# Side-chain changes in an antibody Fv against Volvox nitrate reductase

The target is the FAD-binding FR-type domain of nitrate reductase [NADH] from Volvox carteri.

Target sequence: RQKVKLPLIERIELNRNTRIFRFGLPSPQHRIGLPVGKHVFTYATINGENVMRAYTPISGDEELGRLDMLIKVYFANEHPAFPDGGKMSQHFESLRIGDTVEFKGPLGHFVYD

Starting Fv, numbered sequentially along each chain: VH: EVQLVESGGGLVQPGGSLRLSCAASGFEFPFVELHWVRQAPGKGLEWVAGIRVFRGRTYYADSVKGRFTISADTSKNTAYLQMNSLRAEDTAVYYCARLLWIIEEEEDYWGQGTLVTVSS VL: DIQMTQSPSSLSASVGDRVTITCRASQDIDEDLAWYQQKPGKAPKLLISWDNQPSSGVPSRFSGSGSGTDFTLTISSLQPEDFATYYCQQAYSNTATFGQGTKVEIK

This is the structural model for those sequences.
């Protein structure tokens, strides 16, 4: 229902193409309000195009104040079937600390205390 | 290359037990959801159980809750379905599946299935 | 569990026909619906995720639409390889329920 802009607050490199992107909730006391195992939708404008992708966070309600996203980055020219790579995953890779991504939970319920 | 290989199916009497295995390769095993989906002969798909491997969280269809247990062993990249108190209606081909909705070239992956027959 | 009801249970069609299959959820599931194709003796294959997102390699004649409780899979011009059984599946809850299937047969 409602989209929420959340800032990237940390990124953790697990290997050459897999990261945890940690986003901050509006308050360190907030919960994501997402049923366990449920996905969120992510939105970005990439090269003038509106792009939406669904991801399942690896964090849950028990991790207050943050939303952790495990993302495999699909770089250009690594897979013959995907010469341009992944639009959203490369957008995540390009983020700097403080840059925002828009998120939407199911039926608009996302982020509450 | 992603592969899921089921094993452990067979003939078993009502009330008996069987343990299915799903050996996985080609992806980050701890960070996915794996599911067991069954199909009785000539019938449609029925979701049975799922596990979020990273957190060890498990979910079950009402028809199997209390009788079946899904688990995963990350050291072996293998998920399991322990089936107890088996009934004739549990007869089906059991698929192990990675039912990830597509995120930029990630696709669903299904094993070939393993047949479980529950019969006297 | 969320119940998923497909309609019709089967249909007969000719190559070139436009085919529509519907799926109704027992509660609002937002856009959290997938469509699968299954041919005899094979495991199912994902066609459409998140209501209207085609899987890799899926021909453009397949499209999905809907939201909330009512969803539709459309095959704009049926091809010989499309004769199969189609299933919807909700991903809204932690229990990933399937519809009962729609068999598409050659006329």
């Amino acid at each position: 229902r409602q989209k929420v802009k959340l800032p990237l607050i940390e990124r953790i490199e697990l290997n050459r193409n897999t990261r945890i992107f940690r986003f901050g909730l509006p308050s360190p006391q907030h919960r994501i309000g997402l049923p366990v195992g449920k996905h969120v939708f992510t939105y970005a404008t990439i090269n003038g195009e509106n792009v939406m992708r669904a991801y399942t966070p690896i964090s849950g309600d028990e991790e207050l104040g943050r939303l952790d996203m495990l993302i495999k980055v699909y770089f250009a020219n690594e897979h013959p079937a995907f010469p341009d790579g992944g639009k959203m995953s490369q957008h995540f890779e390009s983020l700097r600390i403080g840059d925002t991504v828009e998120f939407k939970g199911p039926l608009g319920h996302f982020v509450y205390d | 290359e992603v592969q899921l290989v089921e094993s452990g199916g067979g003939l078993v009497q009502p009330g008996g037990s069987l343990r299915l295995s799903c050996a996985a390769s080609g992806f980050e095993f701890p960070f996915v959801e794996l599911h067991w989906v069954r199909q009785a002969p000539g019938k449609g798909l029925e979701w049975v159980a799922g596990i979020r491997v990273f957190r060890g969280r498990t979910y079950y269809a009402d028809s199997v809750k209390g009788r079946f247990t899904i688990s995963a062993d990350t050291s072996k990249n293998t998920a399991y379905l322990q089936m107890n108190s088996l009934r004739a209606e549990d007869t089906a081909v059991y698929y192990c599946a990675r039912l990830l909705w597509i995120i930029e070239e990630e696709e669903d992956y299904w094993g070939q299935g393993t047949l479980v027959t529950v019969s006297s | 569990d969320i119940q998923m009801t497909q309609s019709p249970s089967s249909l007969s069609a000719s190559v070139g026909d436009r085919v529509t299959i519907t799926c109704r959820a027992s509660q609002d599931i937002d856009e959290d619906l997938a469509w699968y194709q299954q041919k005899p003796g094979k495991a199912p294959k994902l066609l459409i995720s998140w209501d209207n997102q085609p899987s890799s390699g899926v021909p453009s004649r397949f499209s999905g639409s809907g939201s909330g409780t009512d969803f539709t899979l459309t095959i704009s011009s049926l091809q010989p390889e499309d004769f199969a059984t189609y299933y919807c599946q909700q991903a809204y809850s932690n229990t990933a329920t399937f519809g009962q299937g729609t068999k598409v047969e050659i006329k």

Every structure and every effect on binding described here comes from computation, not experiment.

## Heavy-chain F31Y+E33Y+R55Y

Heavy-chain Phe31 rests on target Leu70, and Glu33 grazes target Gly37. Heavy-chain Arg55 hydrogen-bonds to the target's Ile58 backbone and forms salt bridges with its Glu62 and Glu63.

The way I see it, F31Y+E33Y+R55Y is a predicted loss for binding. The mutant cannot be placed reliably on the target. Removing a positive charge beside an acidic loop may be responsible, though the changes are not separated.

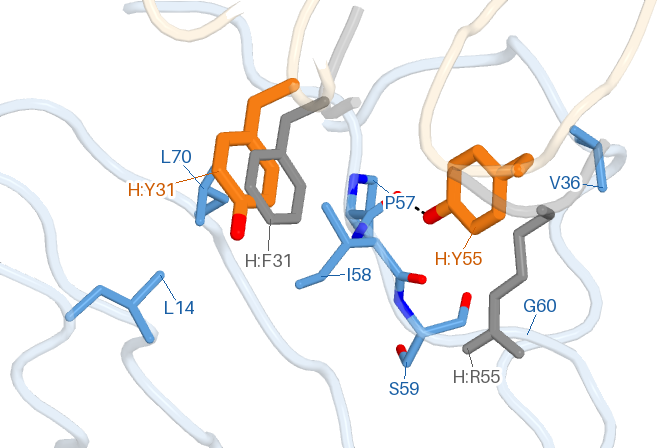
Heavy-chain R55Y and F31Y near target Ile58 and Leu70, with old side chains gray, new ones orange and target residues blue. These views use one predicted model apiece and draw its polar contacts as dashes; the description keeps to bonds found in a majority of the models.

## Heavy-chain Y59R+I103T

Heavy-chain Tyr59 lies against target Val36, and Ile103 in CDR-H3 against target Tyr55.

With Y59R+I103T in place, the modelled Fv plausibly binds about the same. Both new residues make only glancing contact, while heavy-chain Arg52 gains a hydrogen bond to the target's Thr56 backbone, perhaps offsetting the lost packing. The parent sequence stays.

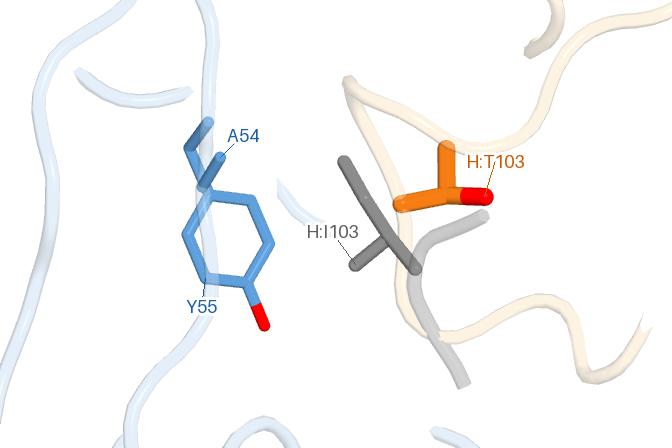
Heavy-chain I103T beside target Ala54 and Tyr55.

## Heavy-chain R57P with light-chain D32L+Y92K

Heavy-chain Arg57 contacts target Val36 and pairs with target Glu62. Light-chain Asp32 pairs with target Lys38 and hydrogen-bonds to His39, while light-chain Tyr92 bonds to that lysine through its backbone and covers target Pro106 and Leu107.

If these changes go ahead, the parent sequence is expected to remain the better binder. No dependable pose emerges. Plausibly, removing two salt-bridge partners and adding a lysine near target Lys38 spoils the charge match.

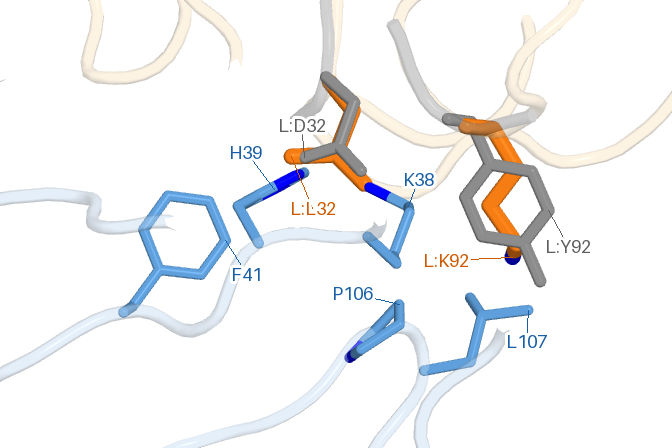
Light-chain D32L and Y92K, laid onto the earlier pose, near target Lys38, His39 and Leu107.

## Heavy-chain R52Q+W101L+I102S

Heavy-chain Arg52 hydrogen-bonds to the target's Pro57 backbone. Trp101 and Ile102, in CDR-H3, have no lasting target contact.

Carrying R52Q+W101L+I102S, the Fv forms a stronger predicted interaction and becomes the parent sequence. The new residues touch the target only lightly, along Arg53 to Ile58. However, heavy-chain Phe31 now reaches target Thr18, and Phe54 reaches target Leu70. Shedding bulk may let the heavy chain settle closer.

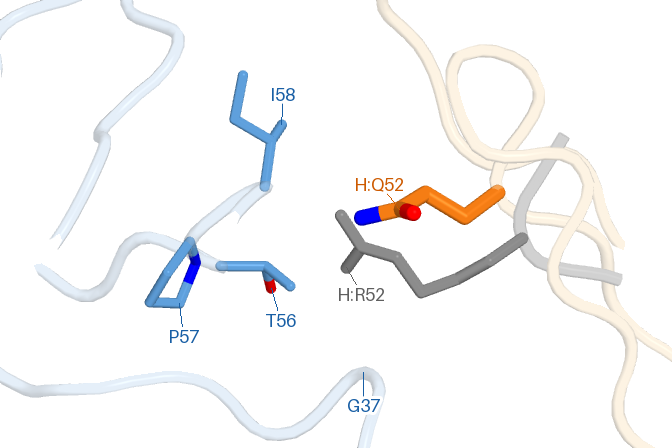
Heavy-chain R52Q beside target Thr56, Pro57 and Ile58.

## Heavy-chain R57Y with light-chain Y92G

Heavy-chain Arg57 still contacts target Val36 and Glu62. Light-chain Tyr92 touches target Leu107 and keeps its backbone bond to Lys38.

Judged against the parent sequence, this pair confers no clear change in predicted binding and is not kept. Heavy-chain Tyr57 preserves the packing without the salt bridge, and light-chain Gly92 only brushes the target. The contacts do not explain why these losses cost so little.

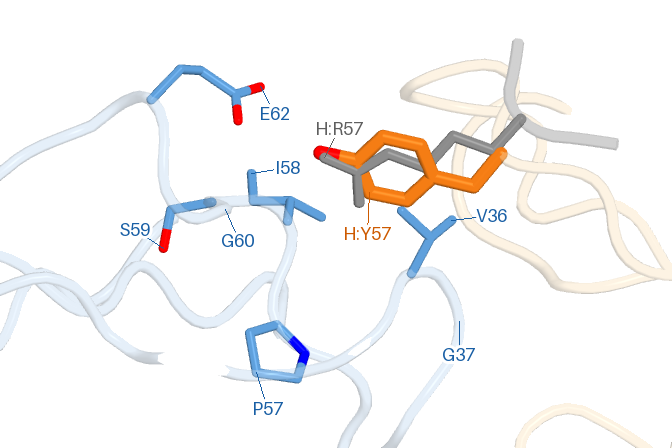
Heavy-chain R57Y near target Val36 and Glu62.

## Light-chain E31D+Y92D

Light-chain Glu31 forms a salt bridge with target Lys104, while Tyr92 meets target Lys38 and Leu107.

The predicted affinity conferred by E31D+Y92D roughly equals that of the parent sequence, which stays. Light-chain Asp31 keeps the salt bridge, and Asp92 finds another with target Arg1. This basic patch seems to accept acids, with the new pairing perhaps balancing lost packing.

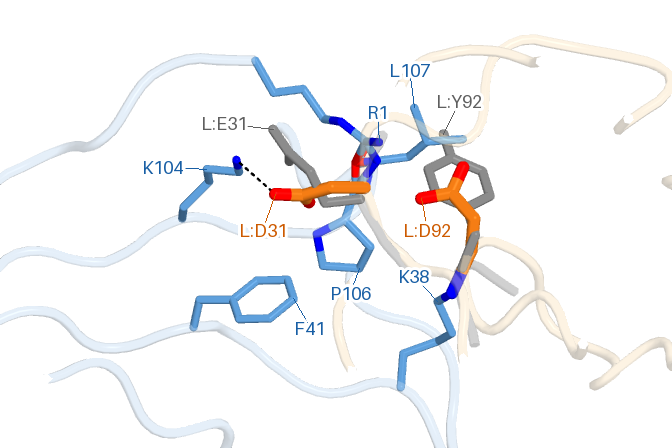
Light-chain Y92D and E31D near target Arg1 and Lys104, with the old binder laid onto the new pose.

## Heavy-chain E28D+E105P with light-chain S55Q

Heavy-chain Glu28 skims target Asn15, and Glu105 lies on target Tyr74 and Phe82. Light-chain Ser55 has no regular partner on the target.

As I see it, this mutant is a non-event for predicted binding, and it is set aside. Heavy-chain Asp28 hydrogen-bonds to target Asn15, and light-chain Gln55 stays out of contact. Heavy-chain Pro105 meets the same two rings, suggesting that this position supplies packing more than charge.

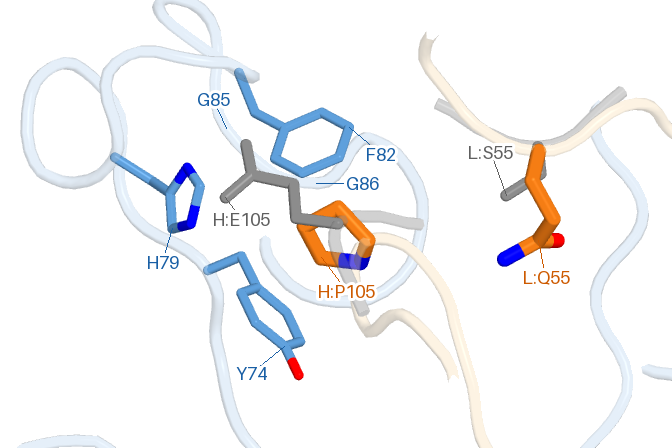
Heavy-chain E105P and light-chain S55Q, with target Tyr74 and Phe82.

## Light-chain A96D

Light-chain Ala96, in CDR-L3, makes no sustained contact with the target.

With A96D in place, the modelled Fv plausibly binds better, and the change joins the parent sequence. Asp96 makes no sustained contact either, so direct contacts cannot explain the gain. An effect on loop shape or longer-range electrostatics is possible.

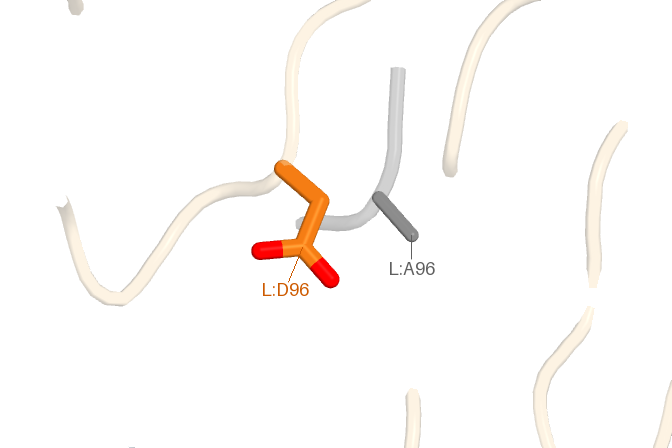
Light-chain A96D, with no target residue close enough to draw.

## Heavy-chain Y59I+S102I+E104L

Heavy-chain Tyr59 covers target Val36 and Gly37, and Ser102 grazes target Arg53 and Ala54. Heavy-chain Glu104 pairs with target Arg53 and hydrogen-bonds to the backbone of Lys87 and Met88, at the start of a helix.

If Y59I+S102I+E104L goes ahead, the parent sequence is predicted to be by far the better binder. Heavy-chain Ile59 keeps target Val36, but Ile102 loses contact and Leu104 merely brushes target Tyr74. The missing carboxylate is the likeliest cause, since leucine can neither pair with arginine nor accept hydrogen bonds from a helix end through its side chain.

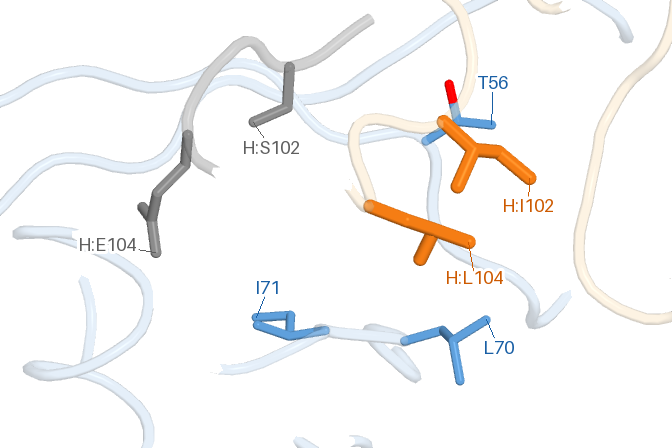
Heavy-chain E104L and S102I with target Thr56, Leu70 and Ile71, the old binder laid onto the new pose.

## Heavy-chain R57Y

In the present parent sequence, heavy-chain Arg57 touches target Val36, pairs with both Glu62 and Glu63, and hydrogen-bonds to the Ile58 and Ser59 backbone.

Carrying R57Y alone, the Fv forms a weaker predicted interaction. Tyrosine retains only the contact with target Val36. The same change was tolerated alongside light-chain Y92G, possibly because the arginine then had fewer polar contacts to lose.

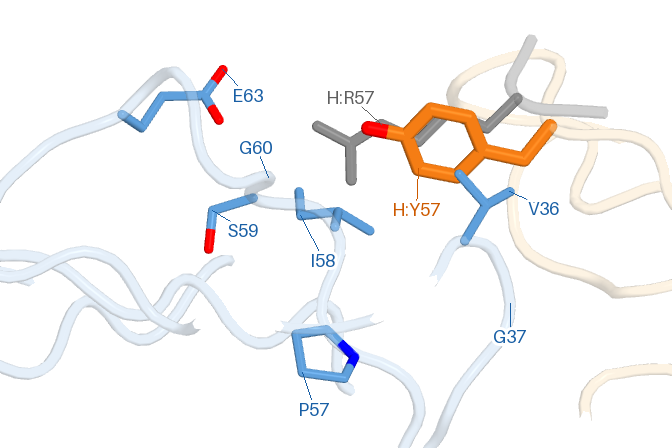
Heavy-chain R57Y near target Val36, Ile58, Ser59 and Glu63.

## Heavy-chain F54L

Heavy-chain Phe54, in CDR-H2, spans a hydrophobic patch formed by target Ile20, Ile58 and Leu70.

Judged against the parent sequence, F54L confers diminished predicted binding. Leucine reaches only target Ile58, and neighboring heavy-chain Arg55 stops packing there. The patch apparently needs the breadth of the ring as well as its hydrophobicity.

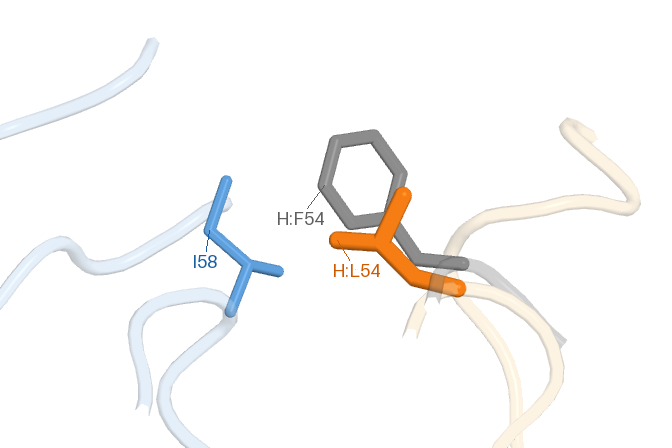
Heavy-chain F54L beside target Ile58, with the old binder laid onto the new pose.

## Heavy-chain R57T+L101V+S102A

Heavy-chain Arg57 holds the target's acidic loop, while Leu101 and Ser102 sit lightly against the target around Ala54.

The predicted affinity conferred by R57T+L101V+S102A trails that of the parent sequence. Heavy-chain Thr57 keeps only target Val36, Val101 drops out of contact, and Ala102 remains marginal. New hydrogen bonds from heavy-chain Tyr59 to the target backbone apparently cannot make up for the arginine's lost contacts, although the CDR-H3 changes may also contribute.

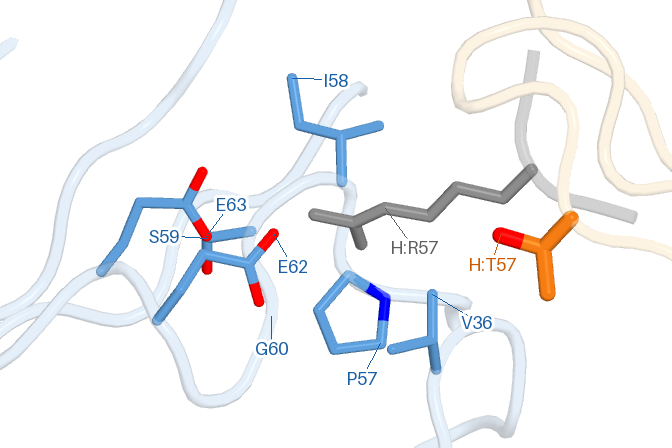
Heavy-chain R57T near target Val36, Glu62 and Glu63.

## Heavy-chain L101N+E104Q with light-chain A91L

Heavy-chain Leu101 skims target His39, Ala54 and Thr56, while Glu104 engages target Arg53 and the helix end. Light-chain Ala91 bonds through its backbone to target Lys38.

The way I see it, this mutant is a large predicted loss for binding. It yields no trustworthy pose. Glutamine keeps glutamate's shape without its charge, which again points to heavy-chain position 104, though the other two changes could share the blame.

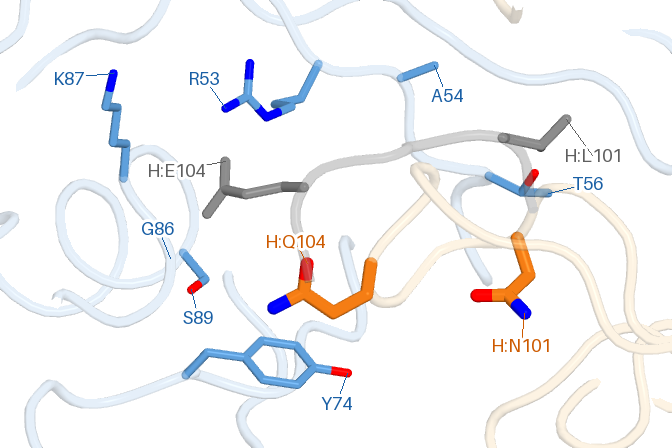
Heavy-chain E104Q and L101N, laid onto the earlier pose, near target Arg53, Thr56 and Lys87.

## Heavy-chain E28F+F31L

In CDR-H1, heavy-chain Glu28 grazes target Asn15, Asn17 and Thr18. Heavy-chain Phe31 rests on target Leu14, Thr18 and Leu70.

With E28F+F31L in place, the modelled Fv plausibly binds better and becomes the parent sequence. Heavy-chain Phe28 now packs against target Thr18, and Leu31 against target Leu70 and Lys72. Two nonpolar side chains may cover these strands better than one ring and a loosely engaged acid.

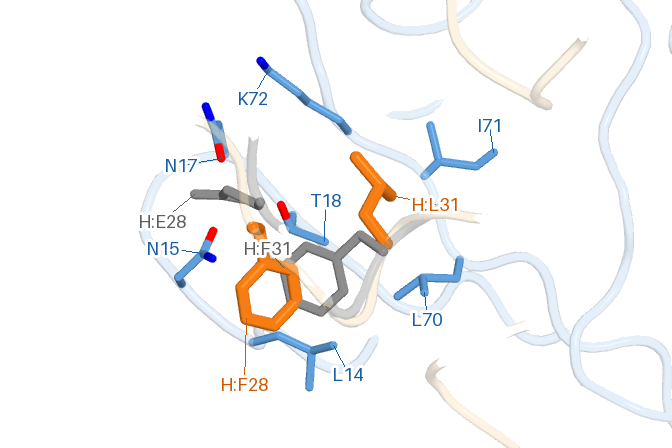
Heavy-chain F31L and E28F near target Thr18, Leu70 and Lys72.

## Heavy-chain L99E+I103P

Heavy-chain Leu99 has no lasting target contact, and Ile103 now only brushes target Ala54.

If L99E+I103P goes ahead, the parent sequence is expected to be outperformed, so both changes are adopted. Heavy-chain Glu99 stays out of contact, but Pro103 packs against target Tyr55. Heavy-chain Ser102 gains a hydrogen bond to the target's Leu70 backbone and contact with Ile71. Proline may hold CDR-H3 in a better-fitting shape, though neither change is tested alone.

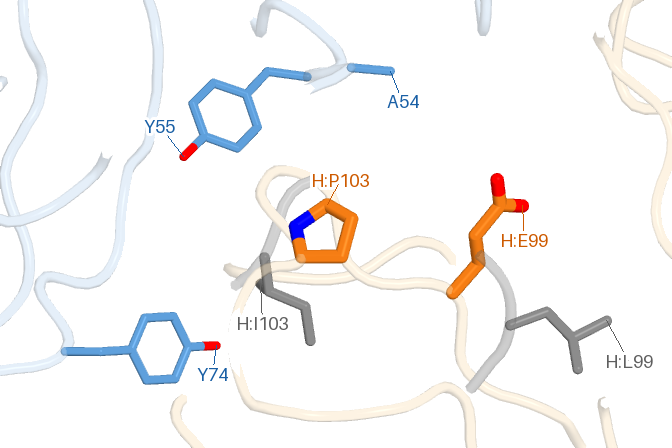
Heavy-chain I103P and L99E, with target Ala54, Tyr55 and Tyr74.

## Light-chain D51A+N94T

Light-chain Asp51 has no regular target contact, and Asn94 just reaches target Val36.

Carrying D51A+N94T, the Fv forms a predicted interaction that about matches that of the parent sequence, which stays. Light-chain Ala51 remains out of contact, while Thr94 lies against target Pro35, Val36 and Gly37. The extra packing brings no evident benefit.

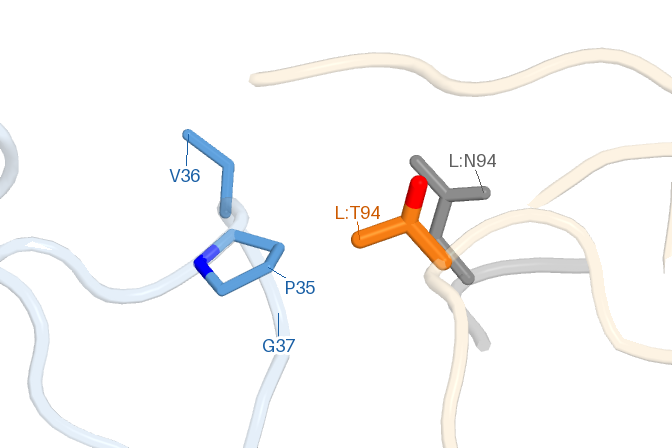
Light-chain N94T beside target Pro35, Val36 and Gly37.

## What this target wants from a binder

The best design carries heavy-chain E28F+F31L+R52Q+L99E+W101L+I102S+I103P and light-chain A96D. It has a confidently modelled interface and is predicted to bind far better than the starting Fv.

Its sequence: VH: EVQLVESGGGLVQPGGSLRLSCAASGFFFPLVELHWVRQAPGKGLEWVAGIQVFRGRTYYADSVKGRFTISADTSKNTAYLQMNSLRAEDTAVYYCARELLSPEEEEDYWGQGTLVTVSS VL: DIQMTQSPSSLSASVGDRVTITCRASQDIDEDLAWYQQKPGKAPKLLISWDNQPSSGVPSRFSGSGSGTDFTLTISSLQPEDFATYYCQQAYSNTDTFGQGTKVEIK

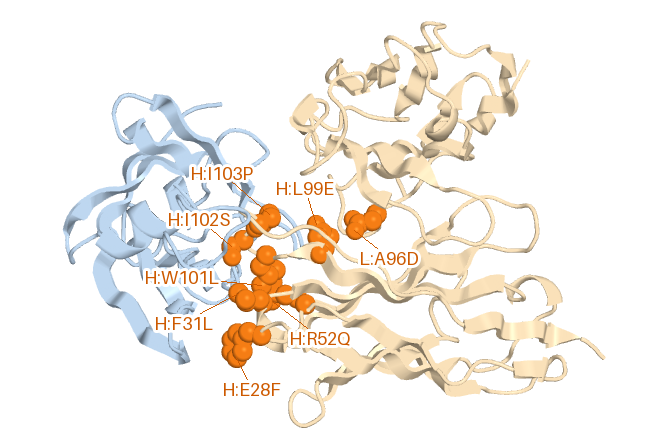
The whole final complex, with the target pale blue, the binder pale orange and side chains that differ from the start as orange spheres.

The predictions favor charged anchors in the heavy chain. Glu104 meets target Arg53 and the helix beginning at Lys87, and both mutants that replace it, each with other changes, fare very poorly. Arg55 and Arg57 suit the acidic surface around target Glu62, Glu63 and Asp68.

They also favor well-fitted packing: heavy-chain Phe54 across target Ile20, Ile58 and Leu70, and the nonpolar pair Phe28 and Leu31 near target Thr18. In CDR-H3, the compact run of Leu101, Ser102 and Pro103 lies along the target's strands and hydrogen-bonds to their backbone.

In the light chain, Asp96 is favored for reasons the contacts leave open, while Asp32 and Trp50 remain against target His39. Light-chain position 92 tolerates glycine or aspartate in the combinations tried.

The predictions argue against neutralizing the heavy-chain anchors, shrinking Phe54 to leucine or, more tentatively, trading acid for base in the light chain near target Lys38.